The starting design was a nanobody of 112 residues, modelled against a LysR substrate-binding domain-containing protein from Alphaproteobacteria. All the structures and outcomes described here were computed, and none was measured in the lab.

The target sequence: MITLTEEGERLLGHARLILEDIALAEADLAKRRDAPEGLVRVGVTTALGLFISRTLLGELYERYPLLQVELLMSDWHGSMIEEGLDAAFRIGHVAEDHLIQRRICDITRVLVAAPSYLAERGPAARAEDLSGHELIGYGYDRDPVTWSVDGLTVRVEGRFKSNSSALAHQAALAGLGIGLLPAFQVHDDLSHGRLSPVLPASTIAPLHLSIVYRPGRRLPPRTRMFIEFSKEKLELLVGA

The starting nanobody: EVQLVESGGGLVQAGGSLRLSCVASGINIKLAPLAWYRQPPGNERDWVATIEDDDTNYADSVKGRFTVSRDNAKNTLYLQMNSLEPEDTATYYCWDILRTIWGQGTLVTVSS

Predicted starting complex, target first:
Amino acid sequence: MITLTEEGERLLGHARLILEDIALAEADLAKRRDAPEGLVRVGVTTALGLFISRTLLGELYERYPLLQVELLMSDWHGSMIEEGLDAAFRIGHVAEDHLIQRRICDITRVLVAAPSYLAERGPAARAEDLSGHELIGYGYDRDPVTWSVDGLTVRVEGRFKSNSSALAHQAALAGLGIGLLPAFQVHDDLSHGRLSPVLPASTIAPLHLSIVYRPGRRLPPRTRMFIEFSKEKLELLVGA
Amino acid sequence: EVQLVESGGGLVQAGGSLRLSCVASGINIKLAPLAWYRQPPGNERDWVATIEDDDTNYADSVKGRFTVSRDNAKNTLYLQMNSLEPEDTATYYCWDILRTIWGQGTLVTVSS
């Protein structure tokens, strides 16, 4: 059995940093001749992954034809190391304080319902009217779900609750009530009249979109390019 | 900062035509899904038409009479309204769907 001495462990640490710096220097030289290349594995929520796949990846591959991308739904697990992720998108609070967090933009939210639901139950003219409607809950814990709409705290009570915004989205499409969902997730339904906005003039706090990654001296060029491209495009499409 | 400003509303006789404009700033309308909504007096905002890329969609009540289009060079969304009916009387709003930003509205009144 071979183990390192304390001095051997320190030397190994320094050697790793030196070798990493050499590899980065060689990558810089290759970058002048070659486009960024290789696989980037990225964690996403289901809803954001669908949006990114539909709106960003085609242009990404046109701009960086040697990149490969894997999108993995791993936001529930939280462990980038166990899943081998290079980066992950996070909507809302970022619990992993040991990761580098980079703000992308704000995600607006909209109250929505199917037109058939509104035709049967009537509209909501003000936030106070929401208590008379079926409200579609989205939350992870057993705690009650609440919304803040125009400064009013609304208890979200109804027959349906899920820990998945994708399932809450489908419940809204089925006419089961009013849901509060990210605009990027429901925009196609709003564009085709499958969902209608509810209280469209009301103030609802946005959610923060961030990208997180492990700390280190330098990101590989492929990961850095993916992050910069994503920030540029998402700010352009959905940023305020 | 994103802003949407509607114009072109006014009084028109039934059967007439009108073209509404929505000038955008702070976004590139080429990339944004944009919609027209209308709010008849005393009623809720109703969907009228949407444009995203080259794909257009219309509410049944206006299909065949209204046309949504855009001029990317002027960063402007248009709603061409033909064969207007008194039921088309409303304040018309443009809406940036992804950012949930509305314009101030422009009033269209169709008289008998």
């Amino acid at each position: 059995m071979i183990t390192l001495t304390e001095e051997g462990e320190r030397l190994l640490g320094h050697a790793r940093l030196i070798l990493e710096d050499i590899a980065l220097a060689e990558a810089d030289l290759a970058k002048r001749r070659d486009a960024p290349e290789g696989l980037v594995r990225v964690g996403v929520t289901t809803a954001l992954g669908l949006f990114i796949s539909r709106t960003l990846l085609g242009e990404l591959y046109e701009r960086y034809p040697l990149l490969q991308v894997e999108l993995l739904m791993s936001d529930w697990h939280g462990s980038m190391i166990e899943e081998g992720l290079d980066a992950a998108f996070r909507i809302g609070h970022v619990a992993e304080d040991h990761l580098i967090q980079r703000r992308i933009c704000d995600i607006t939210r909209v109250l929505v319902a199917a037109p058939s639901y509104l035709a049967e139950r009537g509209p909501a003219a003000r936030a106070e009217d929401l208590s008379g409607h079926e409200l579609i809950g989205y939350g992870y814990d057993r705690d009650p779900v609440t919304w803040s709409v125009d400064g009013l705290t609304v208890r979200v009570e109804g027959r349906f609750k899920s820990n998945s915004s994708a399932l809450a989205h489908q419940a809204a499409l089925a006419g089961l009530g009013i849901g509060l969902l990210p605009a990027f997730q429901v925009h196609d339904d709003l564009s085709h009249g499958r969902l209608s906005p509810v209280l469209p003039a009301s103030t609802i706090a946005p959610l923060h979109l961030s990208i997180v990654y492990r700390p280190g001296r330098r990101l590989p060029p492929r990961t850095r390019m993916f992050i910069e491209f994503s920030k540029e495009k998402l700010e352009l499409l959905v940023g305020a | 900062e994103v802003q949407l400003v509607e114009s072109g509303g006014g009084l028109v006789q039934a059967g007439g035509s009108l073209r509404l404009s929505c000038v955008a700033s702070g976004i590139n309308i080429k990339l944004a899904p944009l919609a027209w909504y209308r709010q008849p007096p005393g009623n809720e905002r109703d969907w009228v038409a949407t444009i995203e890329d080259d794909d257009t969609n219309y509410a049944d009540s206006v299909k065949g009479r209204f046309t949504v289009s855009r001029d990317n060079a002027k960063n402007t969304l248009y709603l061409q309204m033909n064969s207007l009916e008194p039921e088309d009387t409303a304040t018309y709003y443009c809406w940036d769907i992804l950012r949930t930003i509305w314009g101030q509205g422009t009033l269209v009144t169709v008289s008998s």

Residues are numbered sequentially along each chain, without an antibody numbering scheme. The nanobody met the target with its three binding loops (CDRs) and a broad patch of framework. Its Pro33, Trp47, Thr50, Asn57, Trp95, Ile97 and Leu98 gathered around a largely helical stretch of the target, from Phe184 to Gly193. In CDR3, Arg99 reached the target's C-terminal end and Thr100 rested against the target's Thr108. Framework residues Tyr37, Glu44, Arg45 and Trp102 covered the target's Pro123, Pro197 and Pro200.

Each trial made one or more substitutions in the nanobody and was compared with the template, meaning the best design up to that point.

The first trial put aspartate in place of Asn57, in CDR2, and the design ranked better. Both side chains lay against the target's His192 and hydrogen-bonded to it, so the contacts alone did not explain the gain. Aspartate has nearly the shape of asparagine but carries a negative charge, which may make it a better partner for a histidine that donates a hydrogen bond. Asp57 entered the template.

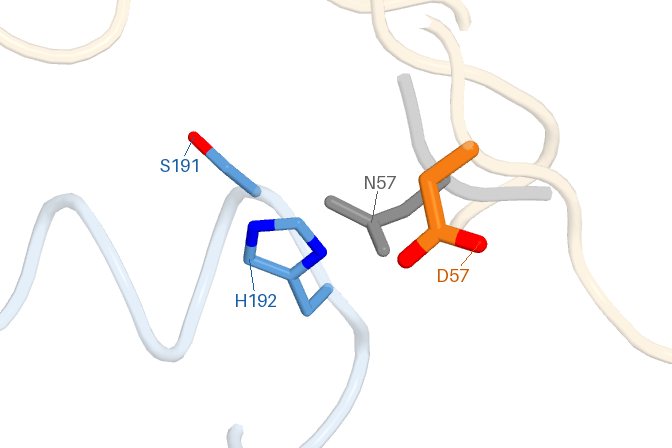
Aspartate in place of Asn57 beside the target's Ser191 and His192, with the old side chain in gray, the new one in orange and target residues in blue. Dashes in these pictures mark polar contacts in a single prediction; only those that persist from model to model count as bonds in the text.

Trial 2 tried serine in place of Leu98, in CDR3, and ranked far worse. The leucine had nestled against the target's Phe184 and His187 while its backbone hydrogen-bonded to Thr108. The variant could not be placed reliably on the target. Serine keeps the backbone but is small and polar, so the likely loss was leucine's hydrophobic cover over those rings.

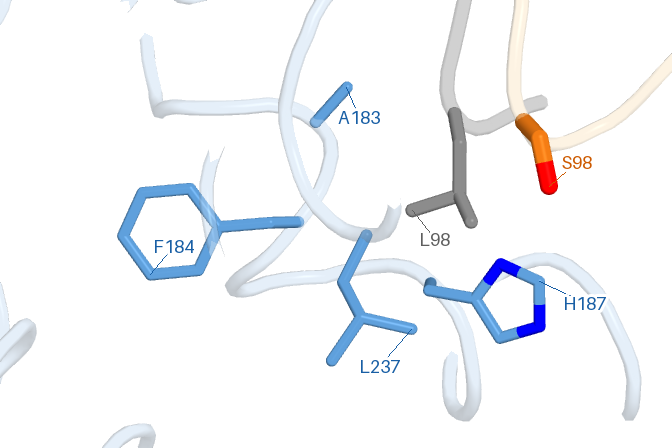
Serine in place of Leu98, with the target's Ala183, Phe184, His187 and Leu237.

Threonine in place of Arg99, in trial 3, was predicted to weaken binding greatly, and left no dependable model of the complex. In this template the arginine only grazed the target's Thr108, Leu236 and Gly239, which hardly accounts for so large an effect. In the starting design, though, it had hydrogen-bonded to the backbone of Leu236 and Gly239. Threonine probably lacks the reach to do that.

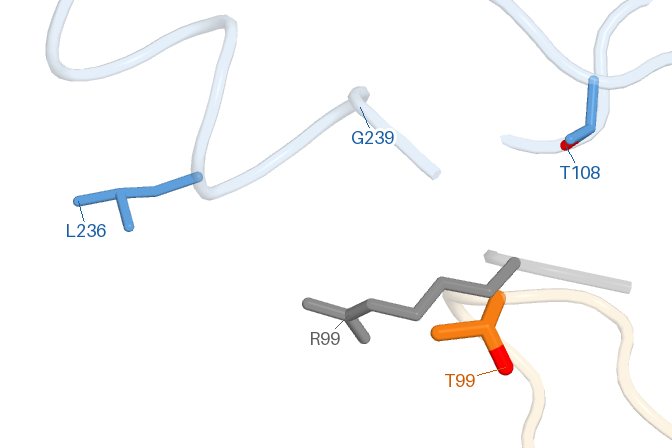
Threonine in place of Arg99, near the target's Thr108, Leu236 and Gly239.

Trial 4 combined lysine in place of Glu52, threonine in place of Asp57 and glycine in place of Arg99. It ranked far lower, and its position on the target was uncertain. Glu52 had only brushed the target's His187, whereas Asp57 had held a hydrogen bond to His192. Losing the arginine again could have been enough, but the three effects could not be separated.

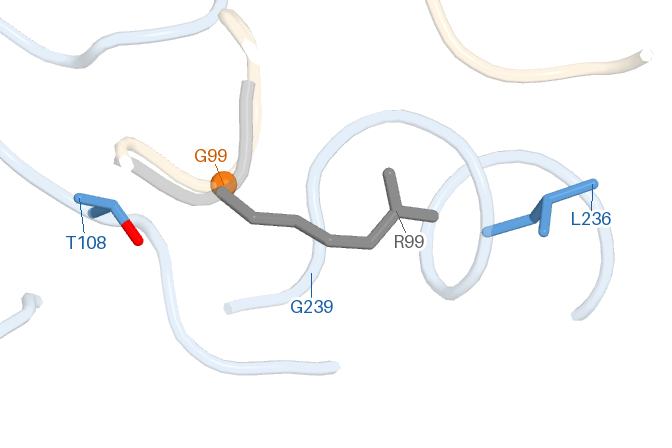
Glycine in place of Arg99, with the target's Thr108, Leu236 and Gly239.

In trial 5, isoleucine in place of Thr50, leucine in place of Glu52 and serine in place of Thr100 were together expected to hurt badly. No trustworthy binding arrangement emerged. Thr50, in CDR2, had hydrogen-bonded to the backbone of the target's Ser191, which an isoleucine side chain cannot do. That is one plausible cause, though the variant also altered the residues next to the target's His187 and Thr108.

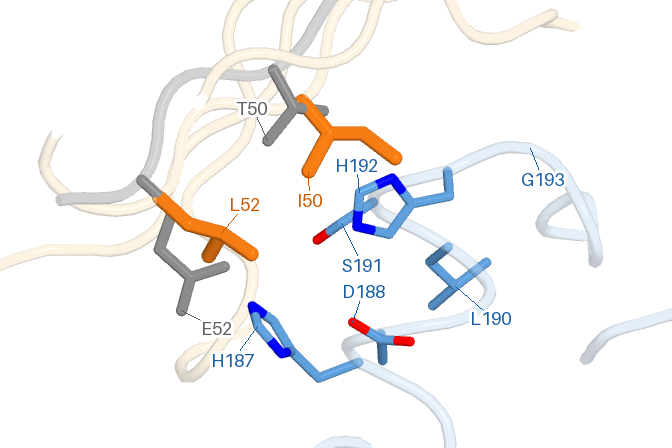
Leucine in place of Glu52 and isoleucine in place of Thr50, overlaid on the template's pose, with the target's His187, Asp188 and Leu190 through Gly193.

Trial 6 brought threonine in place of Asn28, asparagine in place of Asp57 and glutamine in place of Thr100, and it ranked worse. Position 28, in CDR1, had no lasting contact with the target either way. Asn57 kept the bond to the target's His192 and added one to the Ser191 backbone, while Gln100 touched Val110 as well as Thr108. Elsewhere, the nanobody's Tyr37 and Trp47 lost their hydrogen bonds to the backbone of the target's Leu190 and Ser191, respectively. Undoing the first trial's gain may have contributed, and the new local contacts evidently did not offset the losses.

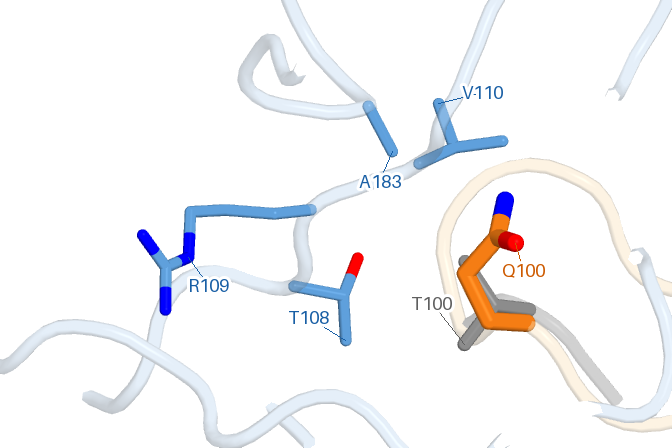
Glutamine in place of Thr100, beside the target's Thr108, Arg109, Val110 and Ala183.

With leucine in place of Pro33, in CDR1, trial 7 was predicted to strengthen binding. Both residues leaned on the target's His187. Leucine extends farther from the backbone and may cover the histidine ring better, although removing proline's constraint on the loop could also matter. Leu33 joined Asp57 in the template.

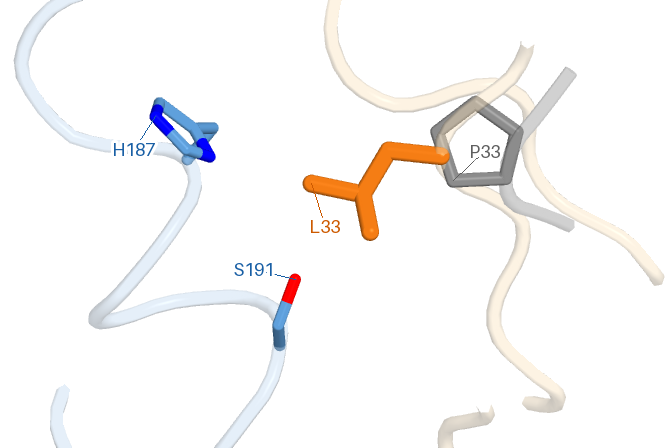
Leucine in place of Pro33, next to the target's His187 and Ser191.

Trial 8 tested glutamine in place of Thr100 by itself, and the ranking stayed about the same. The longer side chain kept its contact with the target's Thr108 and stretched to Val110 and Ala183. Touching more of the target brought no clear benefit, which also made glutamine a less likely cause of the drop in trial 6. The template kept Thr100.

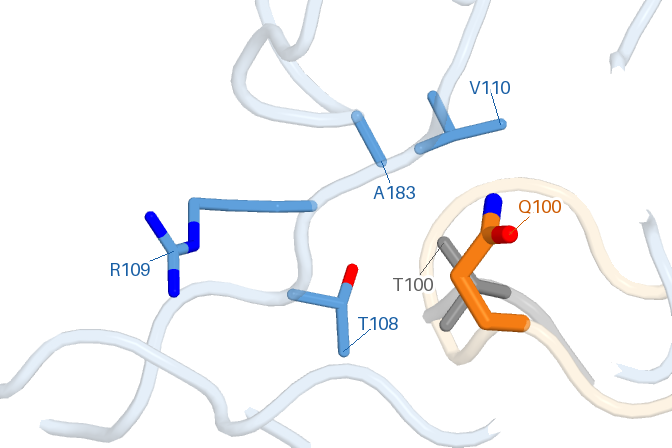
Glutamine in place of Thr100, with the target's Thr108, Arg109, Val110 and Ala183.

Trial 9 introduced alanine in place of Asp57, phenylalanine in place of Leu98 and glycine in place of Arg99. The variant ranked far worse and had no credible placement. It gave up the side chain that bonded to the target's His192, along with the arginine that, in this template, bonded to the backbone of Leu236, Leu237 and Gly239. It also put a rigid ring where leucine had fitted among the target's Phe184, His187 and Val238. Any of these could have been responsible.

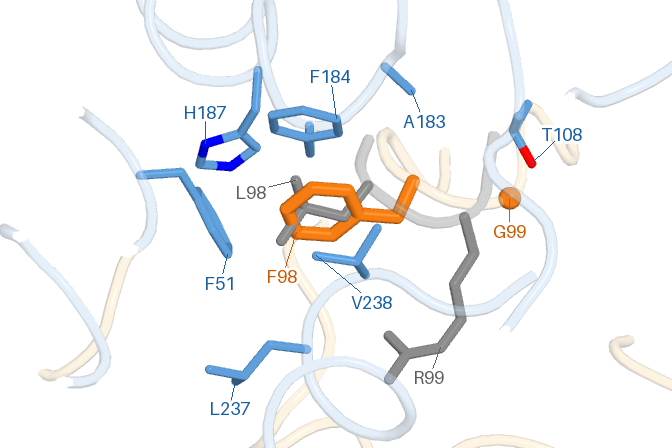
Phenylalanine in place of Leu98 and glycine in place of Arg99, among the target's Phe51, Thr108, Ala183, Phe184, His187, Leu237 and Val238.

Valine in place of Ile29, in trial 10, left the ranking essentially unchanged. Neither residue at this CDR1 position made persistent contact with the target, so trimming one carbon had little to disturb at the interface. Ile29 stayed.

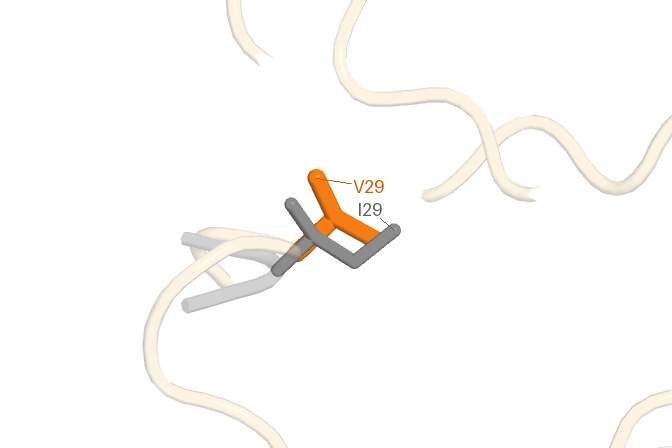
Valine in place of Ile29, with no target residue close enough to be drawn.

Trial 11 put phenylalanine in place of Trp95, at the base of CDR3, and was predicted to weaken binding sharply. Tryptophan's double ring had spanned a hydrophobic patch formed by the target's Val110, Leu190 and Pro197. Phenylalanine made only glancing contact with Leu190. Being aromatic was apparently not enough, since the smaller ring could not bridge the patch.

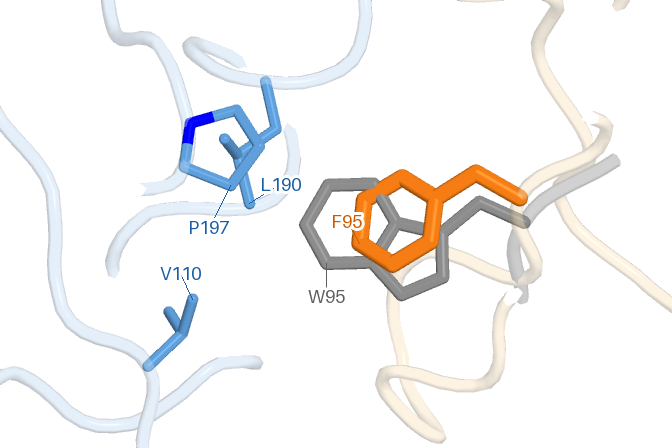
Phenylalanine in place of Trp95, facing the target's Val110, Leu190 and Pro197.

In trial 12, glutamate in place of Asp57 ranked lower. It still lay against the target's His192, but the hydrogen bond was gone. Because the charge was unchanged, the extra carbon probably carried the carboxylate out of position. Together with the first trial, this suggested that the site rewards a negative charge at the right distance.

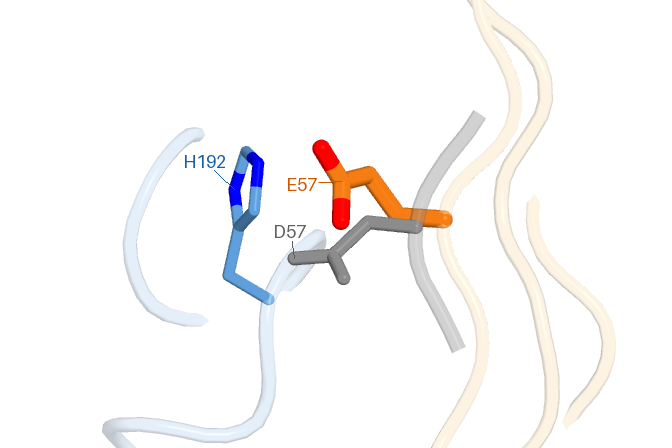
Glutamate in place of Asp57, beside the target's His192.

Trial 13 combined tyrosine in place of Leu33, isoleucine in place of Leu34 and glutamine in place of Thr100, and it ranked higher. Tyr33 sat against the target's His187, as leucine had, and position 34 remained out of regular contact. Gln100 again added Val110 to its contact with Thr108. Nearby, the nanobody's Leu98 gained the target's Ala183, while Trp102 lost touch with Pro197. Glutamine alone had made little difference, which hints at the CDR1 changes, perhaps through ring-to-ring contact with the histidine, but neither was isolated. All three substitutions passed into the template.

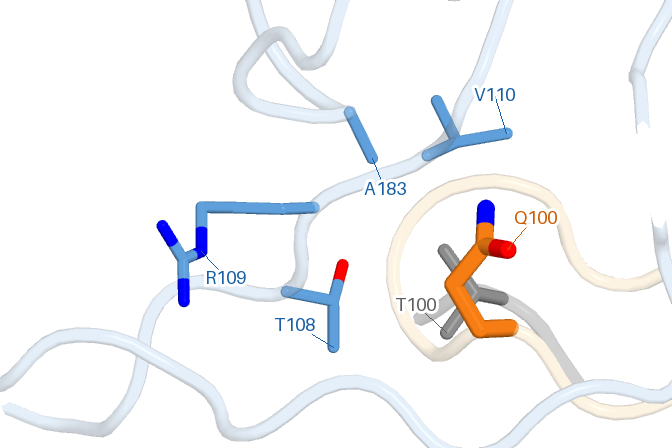
Glutamine in place of Thr100, near the target's Thr108, Arg109, Val110 and Ala183.

Isoleucine in place of Arg99, in trial 14, was expected to hurt severely. The arginine had been hydrogen-bonding to the backbone of the target's Leu236 and Gly239, and without it the complex could not be modelled with confidence. Backbone carbonyls at the end of a helix are natural partners for a positively charged hydrogen-bond donor, and isoleucine's hydrocarbon side chain offers them neither charge nor donor.

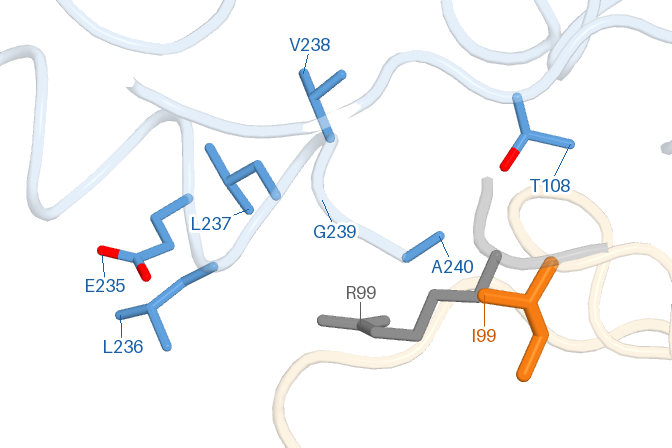
Isoleucine in place of Arg99, with the target's Thr108 and Glu235 through Ala240.

Trial 15 tried tyrosine in place of Arg99 and ranked far lower, with no reliable fit to the target. Tyrosine is long and can donate a hydrogen bond, but it is neutral and stiff. Taken with threonine and isoleucine, it suggested that the target's backbone at Leu236 and Gly239 calls for arginine's combination of reach, charge and multiple donors.

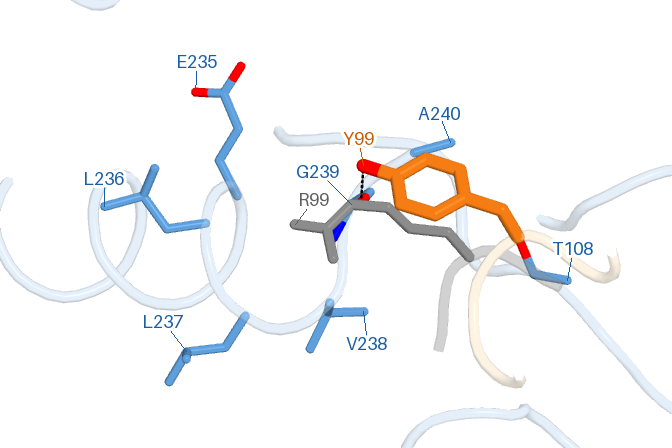
Tyrosine in place of Arg99, with the target's Thr108 and Glu235 through Ala240.

For trial 16, phenylalanine in place of Tyr33 ranked about level with the template. Either ring rested against the target's His187, so the tyrosine hydroxyl appeared to add little. Tyr33 was retained.

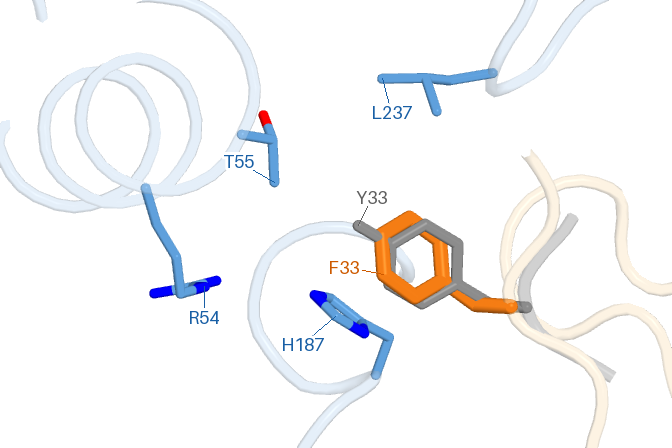
Phenylalanine in place of Tyr33, among the target's Arg54, Thr55, His187 and Leu237.

Trial 17 put histidine in place of Tyr33, methionine in place of Ile97 and tryptophan in place of Leu98. The result ranked far worse, and where it would sit on the target was unclear. All three original residues had touched the target's His187. Ile97 also met Leu190 and Ser191, while Leu98 filled a pocket lined by Phe51, Ala183, Phe184 and Val238. Tryptophan may have been too bulky there, but the other substitutions could share the blame.

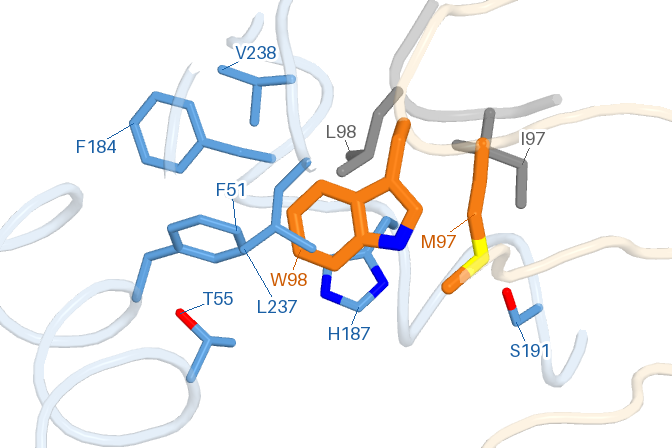
Tryptophan in place of Leu98 and methionine in place of Ile97, overlaid on the template's pose, with the target's Phe51, Thr55, Phe184, His187, Ser191, Leu237 and Val238.

The best design overall was the one from trial 13, which differed from the start by Tyr33, Ile34, Asp57 and Gln100. It ranked far better than the starting nanobody, and its interface was predicted with confidence.

Its sequence: EVQLVESGGGLVQAGGSLRLSCVASGINIKLAYIAWYRQPPGNERDWVATIEDDDTDYADSVKGRFTVSRDNAKNTLYLQMNSLEPEDTATYYCWDILRQIWGQGTLVTVSS

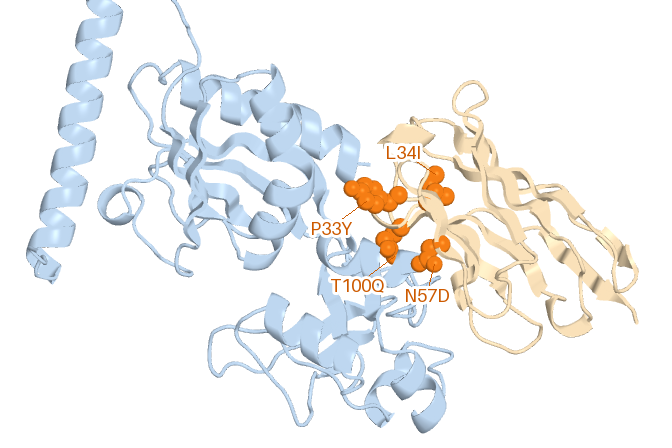
The whole final complex, with the target in pale blue, the nanobody in pale orange and the side chains that differ from the start as orange spheres.

Against this target, the predictions favor a CDR3 that keeps tryptophan at 95 to span the target's Val110, Leu190 and Pro197, leucine at 98 to fill the pocket beside Phe184 and His187, and arginine at 99 to engage the backbone at the C-terminal end. They favor aspartate at 57 for the target's His192, and leucine or an aromatic ring at 33 for His187, with tyrosine and phenylalanine about equal. The nanobody's Tyr37, Trp47, Thr50 and Trp102 supplied hydrogen bonds to the target's backbone and Ile97 added hydrophobic contact, though none was tested alone.

Positions 29 and 100 tolerated the single substitutions tried. The nanobody's Glu52 ended up near the like-charged Asp188 of the target, but it was only replaced alongside other residues, so the value of relieving that pairing remains unknown. The predictions argue against shrinking Trp95, putting a small polar residue at 98, lengthening Asp57 or giving up Arg99.